A cysteine in a strand near the start of the chain marks a site on MlpB, a protein from Cystobacterineae, where strands, loops and helices meet. The binder is a nanobody of 114 residues. Every structure and every effect on binding described here comes from computation, and none is measured.

Target sequence: MMLTGACTQQAAPAMKMTPAPPVPEQSAGQQGHLTRVTDRSLVCMVNDQHMGRPQIPVEVSGRTYYGCCEMCKDRLANDATFRTATDPVSQRPVDKATAVIGVTQDNSALYFENDQTFAAYSRQAAGASR

Starting nanobody: QVQLQESGGGLVQAGGSLRLSCAASGSVLSSAKMGWYRQAPGKQREFVAISIGDLTFYAGSVKGRFTISRDNAKNTVYLQMNSLEPEDTAVYYCNVFQLGRLYWGQGTQVTVSA

Here is the predicted structure of the unmutated complex.
């Protein structure tokens, strides 16, 4: 049996999944401009997208994660690989529940172990394509 | 490092279909997030479809009409687009995210005429 698990729950039905984030205007050629996410509940931690609306909380071992659907909740509860990310600067693992979170202009969420790696990434992204 | 090449864009009449392909060169993990995004003139780039692990996600405006699939053996992600509407006109980009790094393709133009 070969089933792909599908979390087909989309953003609100009357709107696109690209909420109007507080991110600054971006030039057409610059892809990595990063804005700090202050409310992690707006991020689906399974698809790593800033959704622009409160996601479903999932408590695991005293930490709170957020998912966009019931299947996402199940994955966050039962699969530790969805609860961790790799810091793009340090390359070390970080917990999504406690990480510093940045969002790109395409609403992708990136996870950082601290403010220093977030700041370093933001400088690189502002000056270079990746 | 990963390089991405989209193909399959073009001009199509409303109601028609297109299949986009995005071939990745380099080492791509089966756990990598691969996705399709689009940017229409004068608008912000928006999410279209994402494949991560065995999960798929779709924007509401394309659900039921578009299907993402991936072939990990070929490092390729596809977007089957059916029942196209003029509002689907945009440059379509694929991306790959793995090991903390985000890679983008150059984009392929899709134009849907009324």
């Amino acid at each position: 049996m070969m089933l792909t698990g599908a979390c087909t729950q989309q953003a609100a039905p009357a709107m696109k999944m690209t909420p109007a984030p507080p991110v600054p205007e971006q030039s057409a050629g610059q892809q990595g401009h990063l804005t700090r996410v202050t409310d992690r509940s707006l991020v689906c931690m399974v698809n790593d997208q800033h959704m622009g609306r409160p996601q479903i909380p999932v408590e695991v071992s005293g930490r709170t994660y957020y998912g966009c659907c019931e299947m996402c909740k199940d994955r966050l509860a039962n699969d530790a690989t969805f609860r961790t990310a790799t810091d793009p600067v340090s390359q070390r693992p970080v917990d999504k529940a406690t990480a510093v979170i940045g969002v790109t202009q395409d609403n992708s969420a990136l996870y950082f172990e601290n403010d220093q790696t977030f700041a370093a990434y933001s400088r690189q992204a502002a000056g270079a394509s990746r | 490092q990963v390089q991405l090449q989209e193909s399959g864009g073009g001009l199509v009449q409303a109601g028609g279909s297109l299949r986009l392909s995005c071939a990745a060169s380099g080492s791509v993990l089966s756990s990598a997030k691969m996705g399709w995004y689009r940017q229409a003139p004068g608008k912000q780039r928006e999410f279209v479809a994402i494949s991560i692990g065995d999960l798929t996600f779709y924007a509401g405006s394309v659900k039921g009409r578009f299907t993402i699939s991936r072939d990990n053996a070929k490092n390729t992600v596809y977007l089957q687009m059916n029942s196209l509407e003029p509002e689907d006109t945009a440059v379509y980009y694929c991306n790959v995210f793995q090991l903390g790094r985000l890679y983008w393709g150059q984009g392929t133009q899709v134009t849907v005429s009324a």

Numbering runs sequentially along each chain and follows no antibody scheme. In the starting model, the nanobody's CDR2 loop lies against that cysteine, target C7, while CDR1, CDR3 and the framework reach other parts of the site. All replacements are in the binder, and each variant is built on the best design so far and compared with it.

## Variant 1

With I52F/L55S/L102I, the binder is predicted to hold the target far less firmly. Beforehand, I52 rests on target F82, L55 covers target G5, M71 and R75, and CDR3 residue L102 only grazes the surface. The variant has no reliable pose. Crowding at 52 or lost nonpolar contact at 55 could be responsible, but the effects cannot be separated.

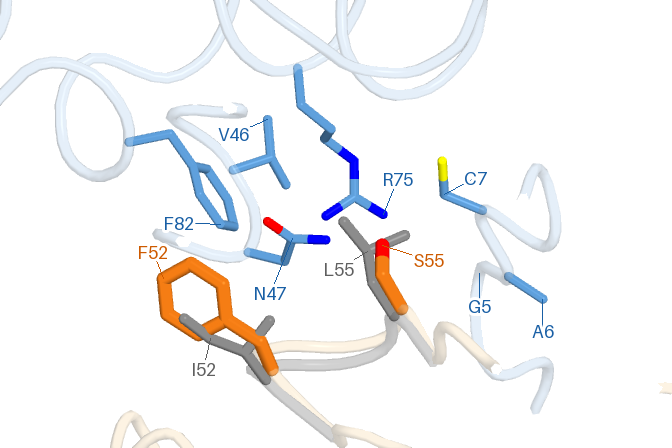
L55S and I52F, laid onto the earlier pose near target G5, R75 and F82, with old side chains gray, new ones orange and target residues blue. Here and below, any dashes link polar atoms that lie close in one sampled model; a bond that most other predictions lack is treated as absent in the text.

## Variant 2

Carrying K33L, the design is expected to be a much weaker binder. K33, in CDR1, hydrogen-bonds to target Q49 and to the backbone of target N47 and D48. Leucine has no side-chain donor to make these bonds, which probably explains why the complex is no longer modelled with confidence.

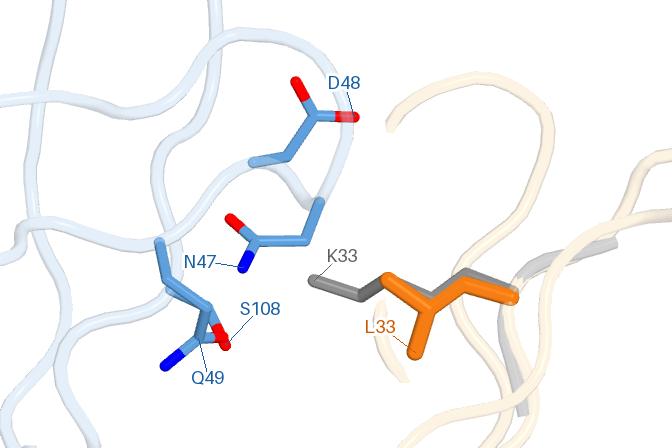
K33L, laid onto the earlier pose beside target N47, D48 and Q49.

## Variant 3

For L55I/G100D/L102D, computed binding drops sharply, and the binder's placement becomes uncertain. Isoleucine keeps position 55 nonpolar but changes the shape offered to target M71 and R75. The aspartates add negative charge to CDR3, where G100 brushes target T86 and P88 and L102 brushes T104 and R130. Any of these changes might contribute.

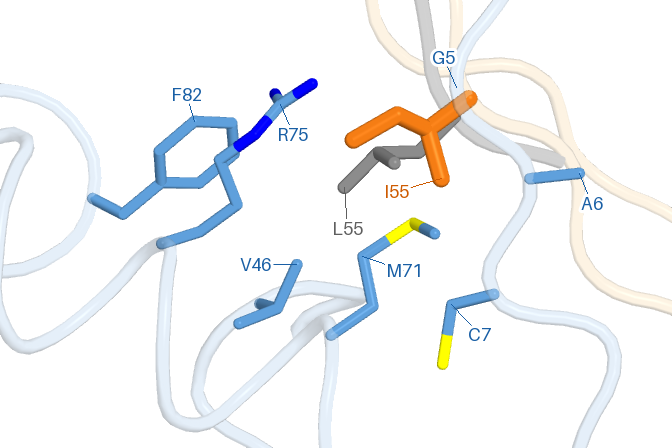
L55I, laid onto the earlier pose near target G5, M71 and R75.

## Variant 4

Y58T/L99F/G100A is predicted to weaken binding. Y58, in CDR2, makes only slight contact with target Q10, and L99 hydrogen-bonds to target Q91 through its backbone, as phenylalanine could in principle. With G100 also touching only lightly and no dependable new pose, the contacts do not explain the loss.

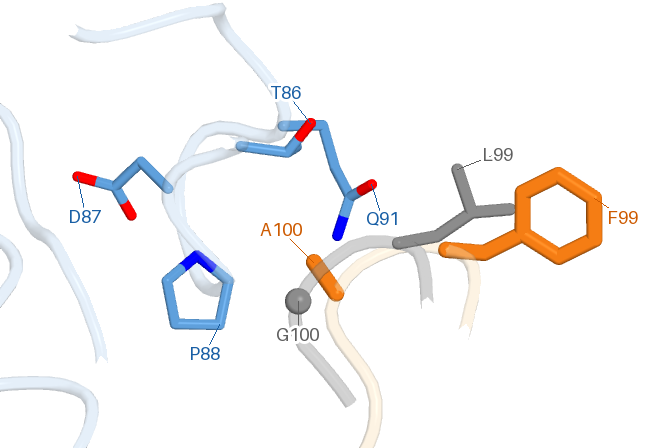
G100A and L99F beside target T86, P88 and Q91.

## Variant 5

With D54N/L55G/F57I, the modelled binder appears to bind far less tightly and finds no convincing position. Asparagine removes the charge behind D54's salt bridge to target R75, and glycine deletes the side chain at 55. Isoleucine replaces the F57 ring, which lies among target C7, V46, N47, C68 and C72. Three CDR2 contacts change together, so their shares are unknown.

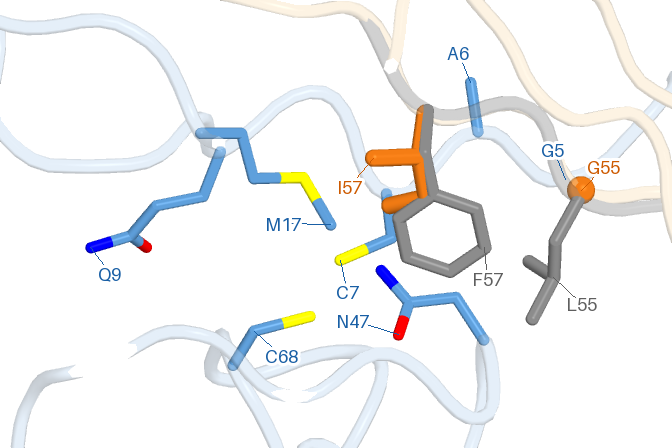
F57I and L55G, laid onto the earlier pose near target G5, C7, N47 and C68.

## Variant 6

With N95T/F97Y/G100S, the predicted hold on the target is much weaker. In CDR3, N95 has no consistent target contact, while F97 leans on target L110. Tyrosine adds a hydroxyl near that nonpolar partner, and serine restricts the backbone freedom that glycine allows at 100. Neither explanation can be checked, because the variant's pose is unresolved.

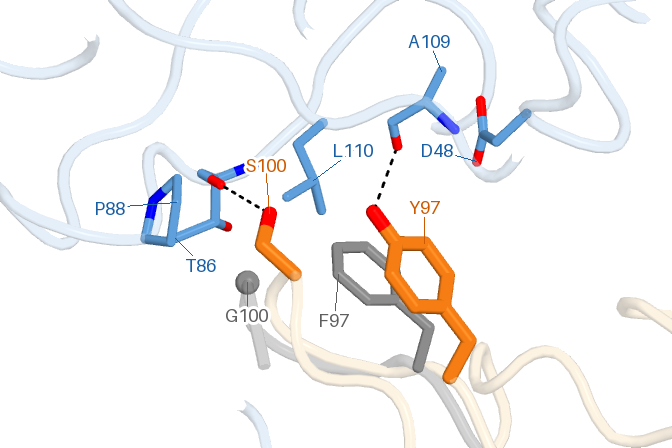
G100S and F97Y near target T86, P88 and L110.

## Variant 7

Carrying K33I, the design is computed to be a far weaker binder, with no trustworthy pose. Like leucine, isoleucine cannot supply the hydrogen bonds to target N47, D48 and Q49. The matching results suggest that these polar groups need the lysine's amine and that nonpolar bulk is no substitute.

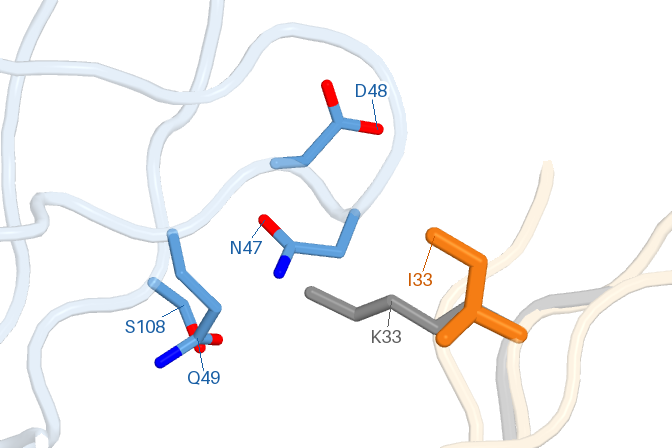
K33I, laid onto the earlier pose beside target N47, D48 and Q49.

## Variant 8

For T56L, predicted binding holds about steady, and the replacement is not kept. T56, in CDR2, pairs backbone to backbone with target C7. Leucine retains that bond, adds another to target G5 and rests against A6. The extra contacts bring no clear gain, consistent with a position that works mainly through its backbone.

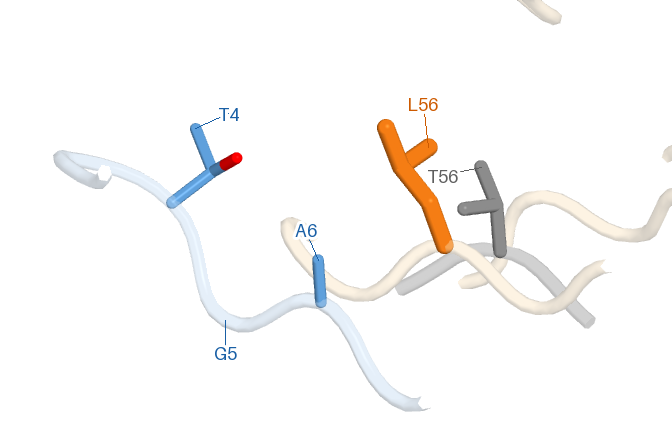
T56L beside target T4, G5 and A6.

## Variant 9

D54S is expected to weaken binding, and the resulting pose is uncertain. D54 makes a backbone hydrogen bond with target G5 and a salt bridge with R75, in a target helix. Serine could keep the first but is too short and uncharged for the second, so the lost charge pair is the likely cause.

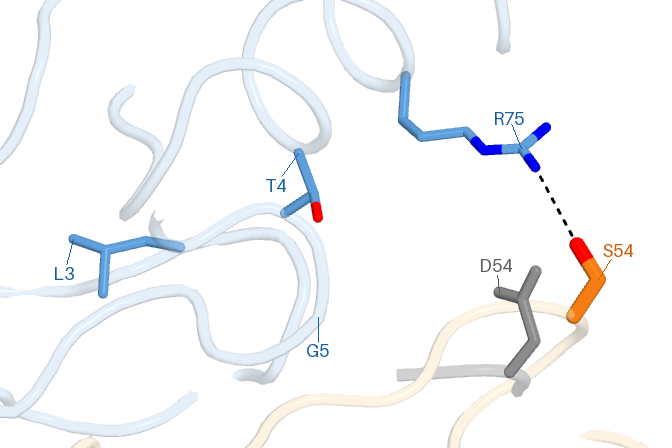
D54S beside target G5 and R75.

## Variant 10

With L102E, the binder appears in the prediction to bind much less tightly and has no settled pose. L102 only skims target T104 and R130, too little contact to explain so large a change. Repulsion from nearby target D106 is possible, as is a disturbed CDR3 loop.

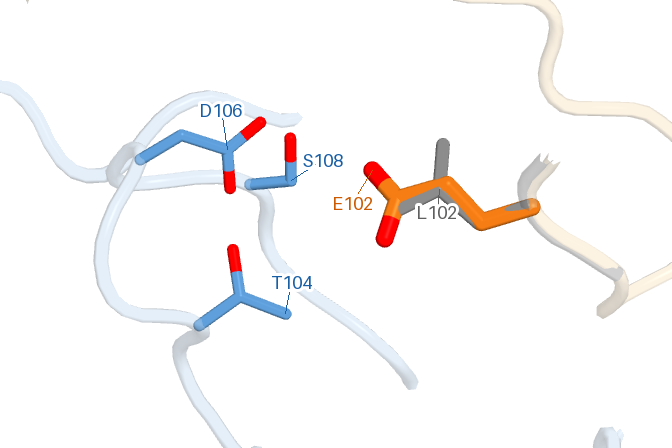
L102E, laid onto the earlier pose near target T104, D106 and S108.

## Variant 11

With L55T, the binder is modelled as holding the target far less firmly, without a reliable placement. This variant isolates position 55. Threonine is shorter, more polar and branched closer to the backbone, so it probably cannot span target G5, M71 and R75 as leucine does. The earlier variants with serine, isoleucine or glycine here also fit a preference for leucine's shape.

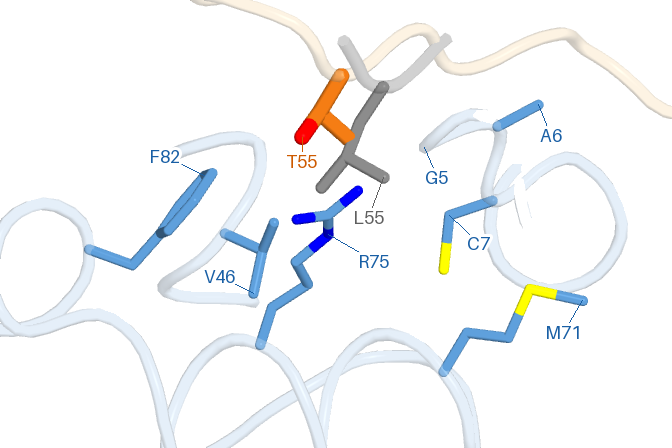
L55T near target G5, M71 and R75.

## Variant 12

Carrying F57Y, the design is predicted to be a much weaker binder, and its pose is in doubt. The only addition is a hydroxyl on the ring that sits among target C7, V46, N47, C68 and C72. This largely nonpolar pocket may lack either the room or a hydrogen-bonding partner for it.

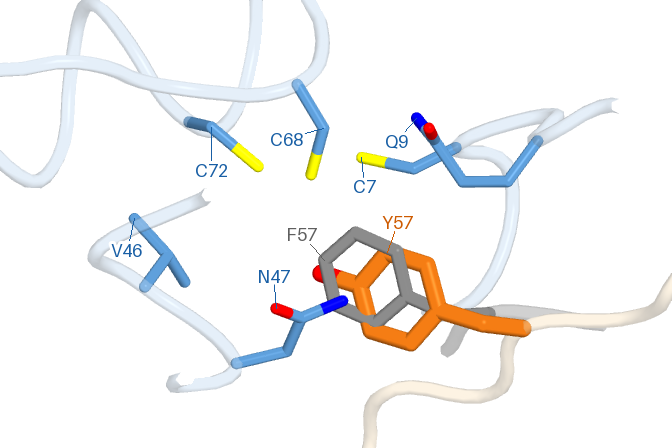
F57Y among target C7, V46, N47, C68 and C72.

## Variant 13

For I52V, computed binding rises, and this becomes the best design so far. Isoleucine presses on target F82, whereas valine, one carbon smaller, only lightly touches F82, V46 and N47, and the pose shifts. Less bulk may let CDR2 seat more comfortably, although the contacts alone do not account for the gain.

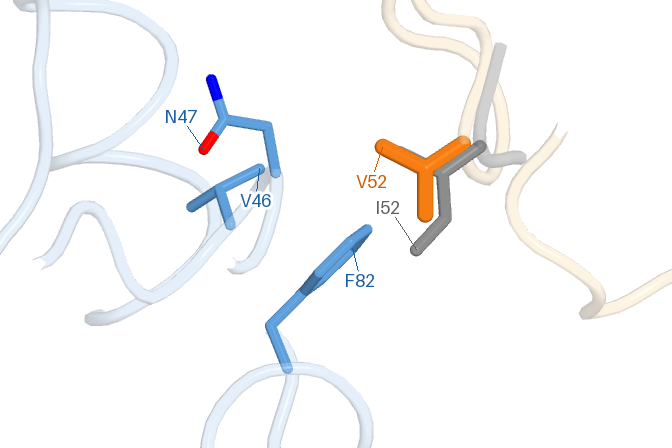
I52V beside target V46, N47 and F82.

## Variant 14

F97K, added to the I52V design, leaves predicted binding about unchanged and is not retained. The ring's contact with target L110 gives way to a lysine that lies against target N47 and hydrogen-bonds to its backbone. The binder takes a different pose, so the result reflects more than a local exchange of contacts.

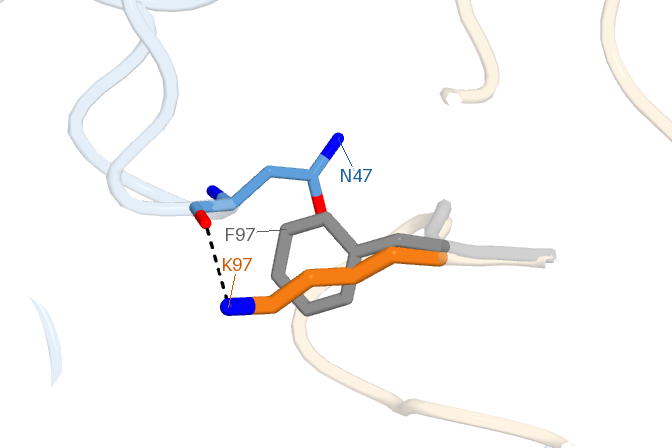
F97K beside target N47, with the old binder laid onto the new pose.

## Variant 15

With G100W, the modelled binder appears to bind far less tightly and cannot be placed with confidence. In the I52V design, the G100 backbone hydrogen-bonds to target Y121. Tryptophan may crowd the target or disfavor a loop shape that glycine permits. The latter would also fit the losses in variants with aspartate, alanine or serine here.

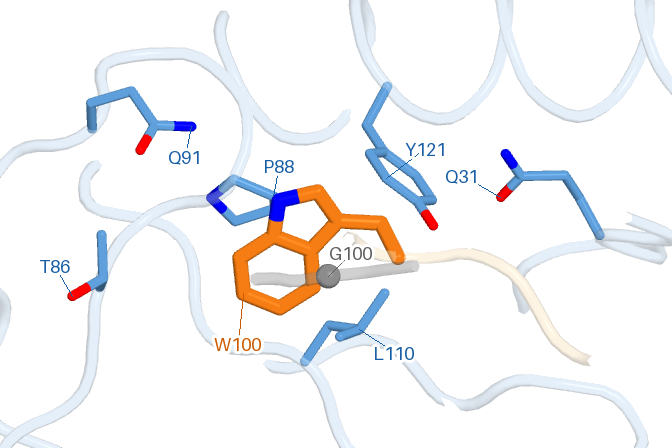
G100W near target P88, Q91 and Y121.

## Variant 16

With L29P/T56N/F97K, the binder is predicted to hold the target far more firmly, and all three replacements are carried forward with I52V. Position 29, in CDR1, has no lasting target contact before or after. The pose shifts, and the backbone pairing at 56 moves from target T8 to G5 and C7. K97 trades the contact with target L110 for a salt bridge to D48 and a hydrogen bond to the A109 backbone. Framework Y37 also gains contacts with target Q49 and D106 and a hydrogen bond to S108.

F97K alone makes little difference, so the gain seems to require one or both of the other replacements. These may help the lysine reach its acidic partner, but no single replacement can be credited.

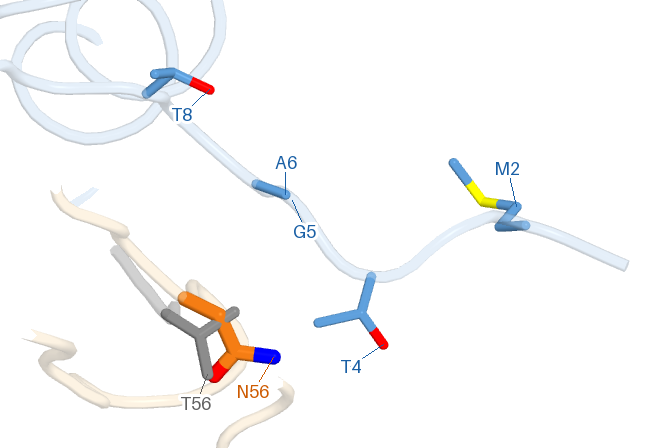
T56N beside target G5, A6 and T8.

## Variant 17

Carrying A59T, the design is expected to bind about as well as the best design so far, and the replacement is dropped. A59, at the end of CDR2, grazes target T8 and Q9. Threonine makes no persistent contact, and neighboring G60 loses its backbone hydrogen bond with target Q9, apparently at little cost.

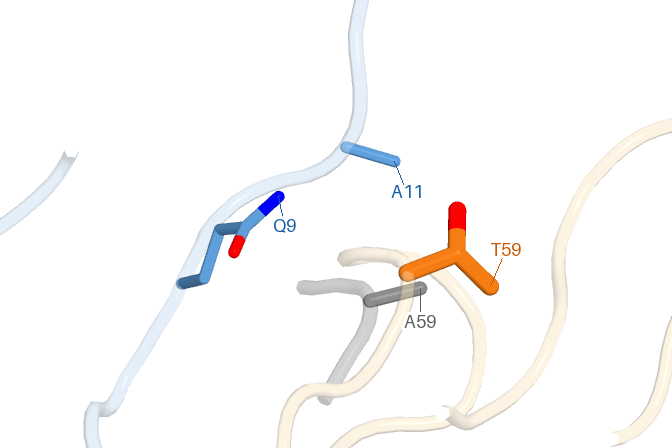
A59T near target Q9 and A11.

## What the predictions favor

The best design overall is variant 16, carrying L29P/I52V/T56N/F97K. It is predicted to bind far better than the starting nanobody, and its interface is modelled with confidence.

Final nanobody: QVQLQESGGGLVQAGGSLRLSCAASGSVPSSAKMGWYRQAPGKQREFVAISVGDLNFYAGSVKGRFTISRDNAKNTVYLQMNSLEPEDTAVYYCNVKQLGRLYWGQGTQVTVSA

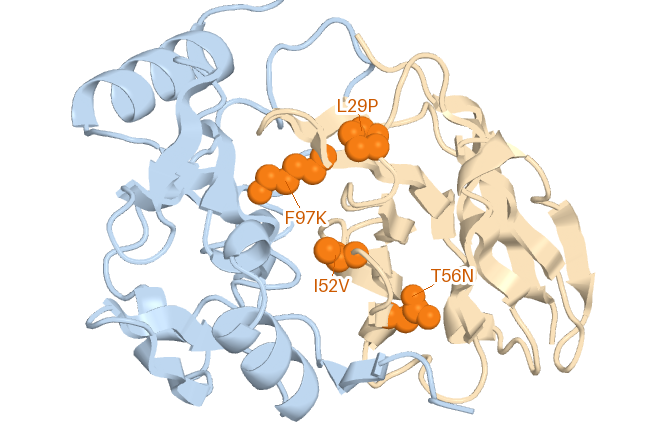
The final complex, with the target pale blue, the binder pale orange and side chains that differ from the start as orange spheres.

The predictions favor a CDR2 that runs along the target's first strand, with binder N56, Y58 and G60 pairing through their backbones with target G5, C7 and Q9. Beside this pairing, they favor leucine at 55 against target M71 and R75, phenylalanine at 57 in the cysteine-lined pocket, and an acidic residue at 54 for R75. Valine is preferred to isoleucine at 52, next to target F82, while the side chains at 56 and 59 seem more tolerant.

Target N47, D48 and Q49 call for hydrogen-bond donors and positive charge. Binder K33 supplies both, and K97 pairs with D48 in the design that also carries P29 and N56. In the final model, framework Y37, R45 and W104 gather around target D106, with R45 forming a salt bridge, and binder L102 rests on target L110, though the framework contacts are untested.

The predictions argue against nonpolar residues at 33, loss of the charge at 54, a short polar side chain at 55, a ring hydroxyl at 57, bulk in place of G100 and negative charge at 102.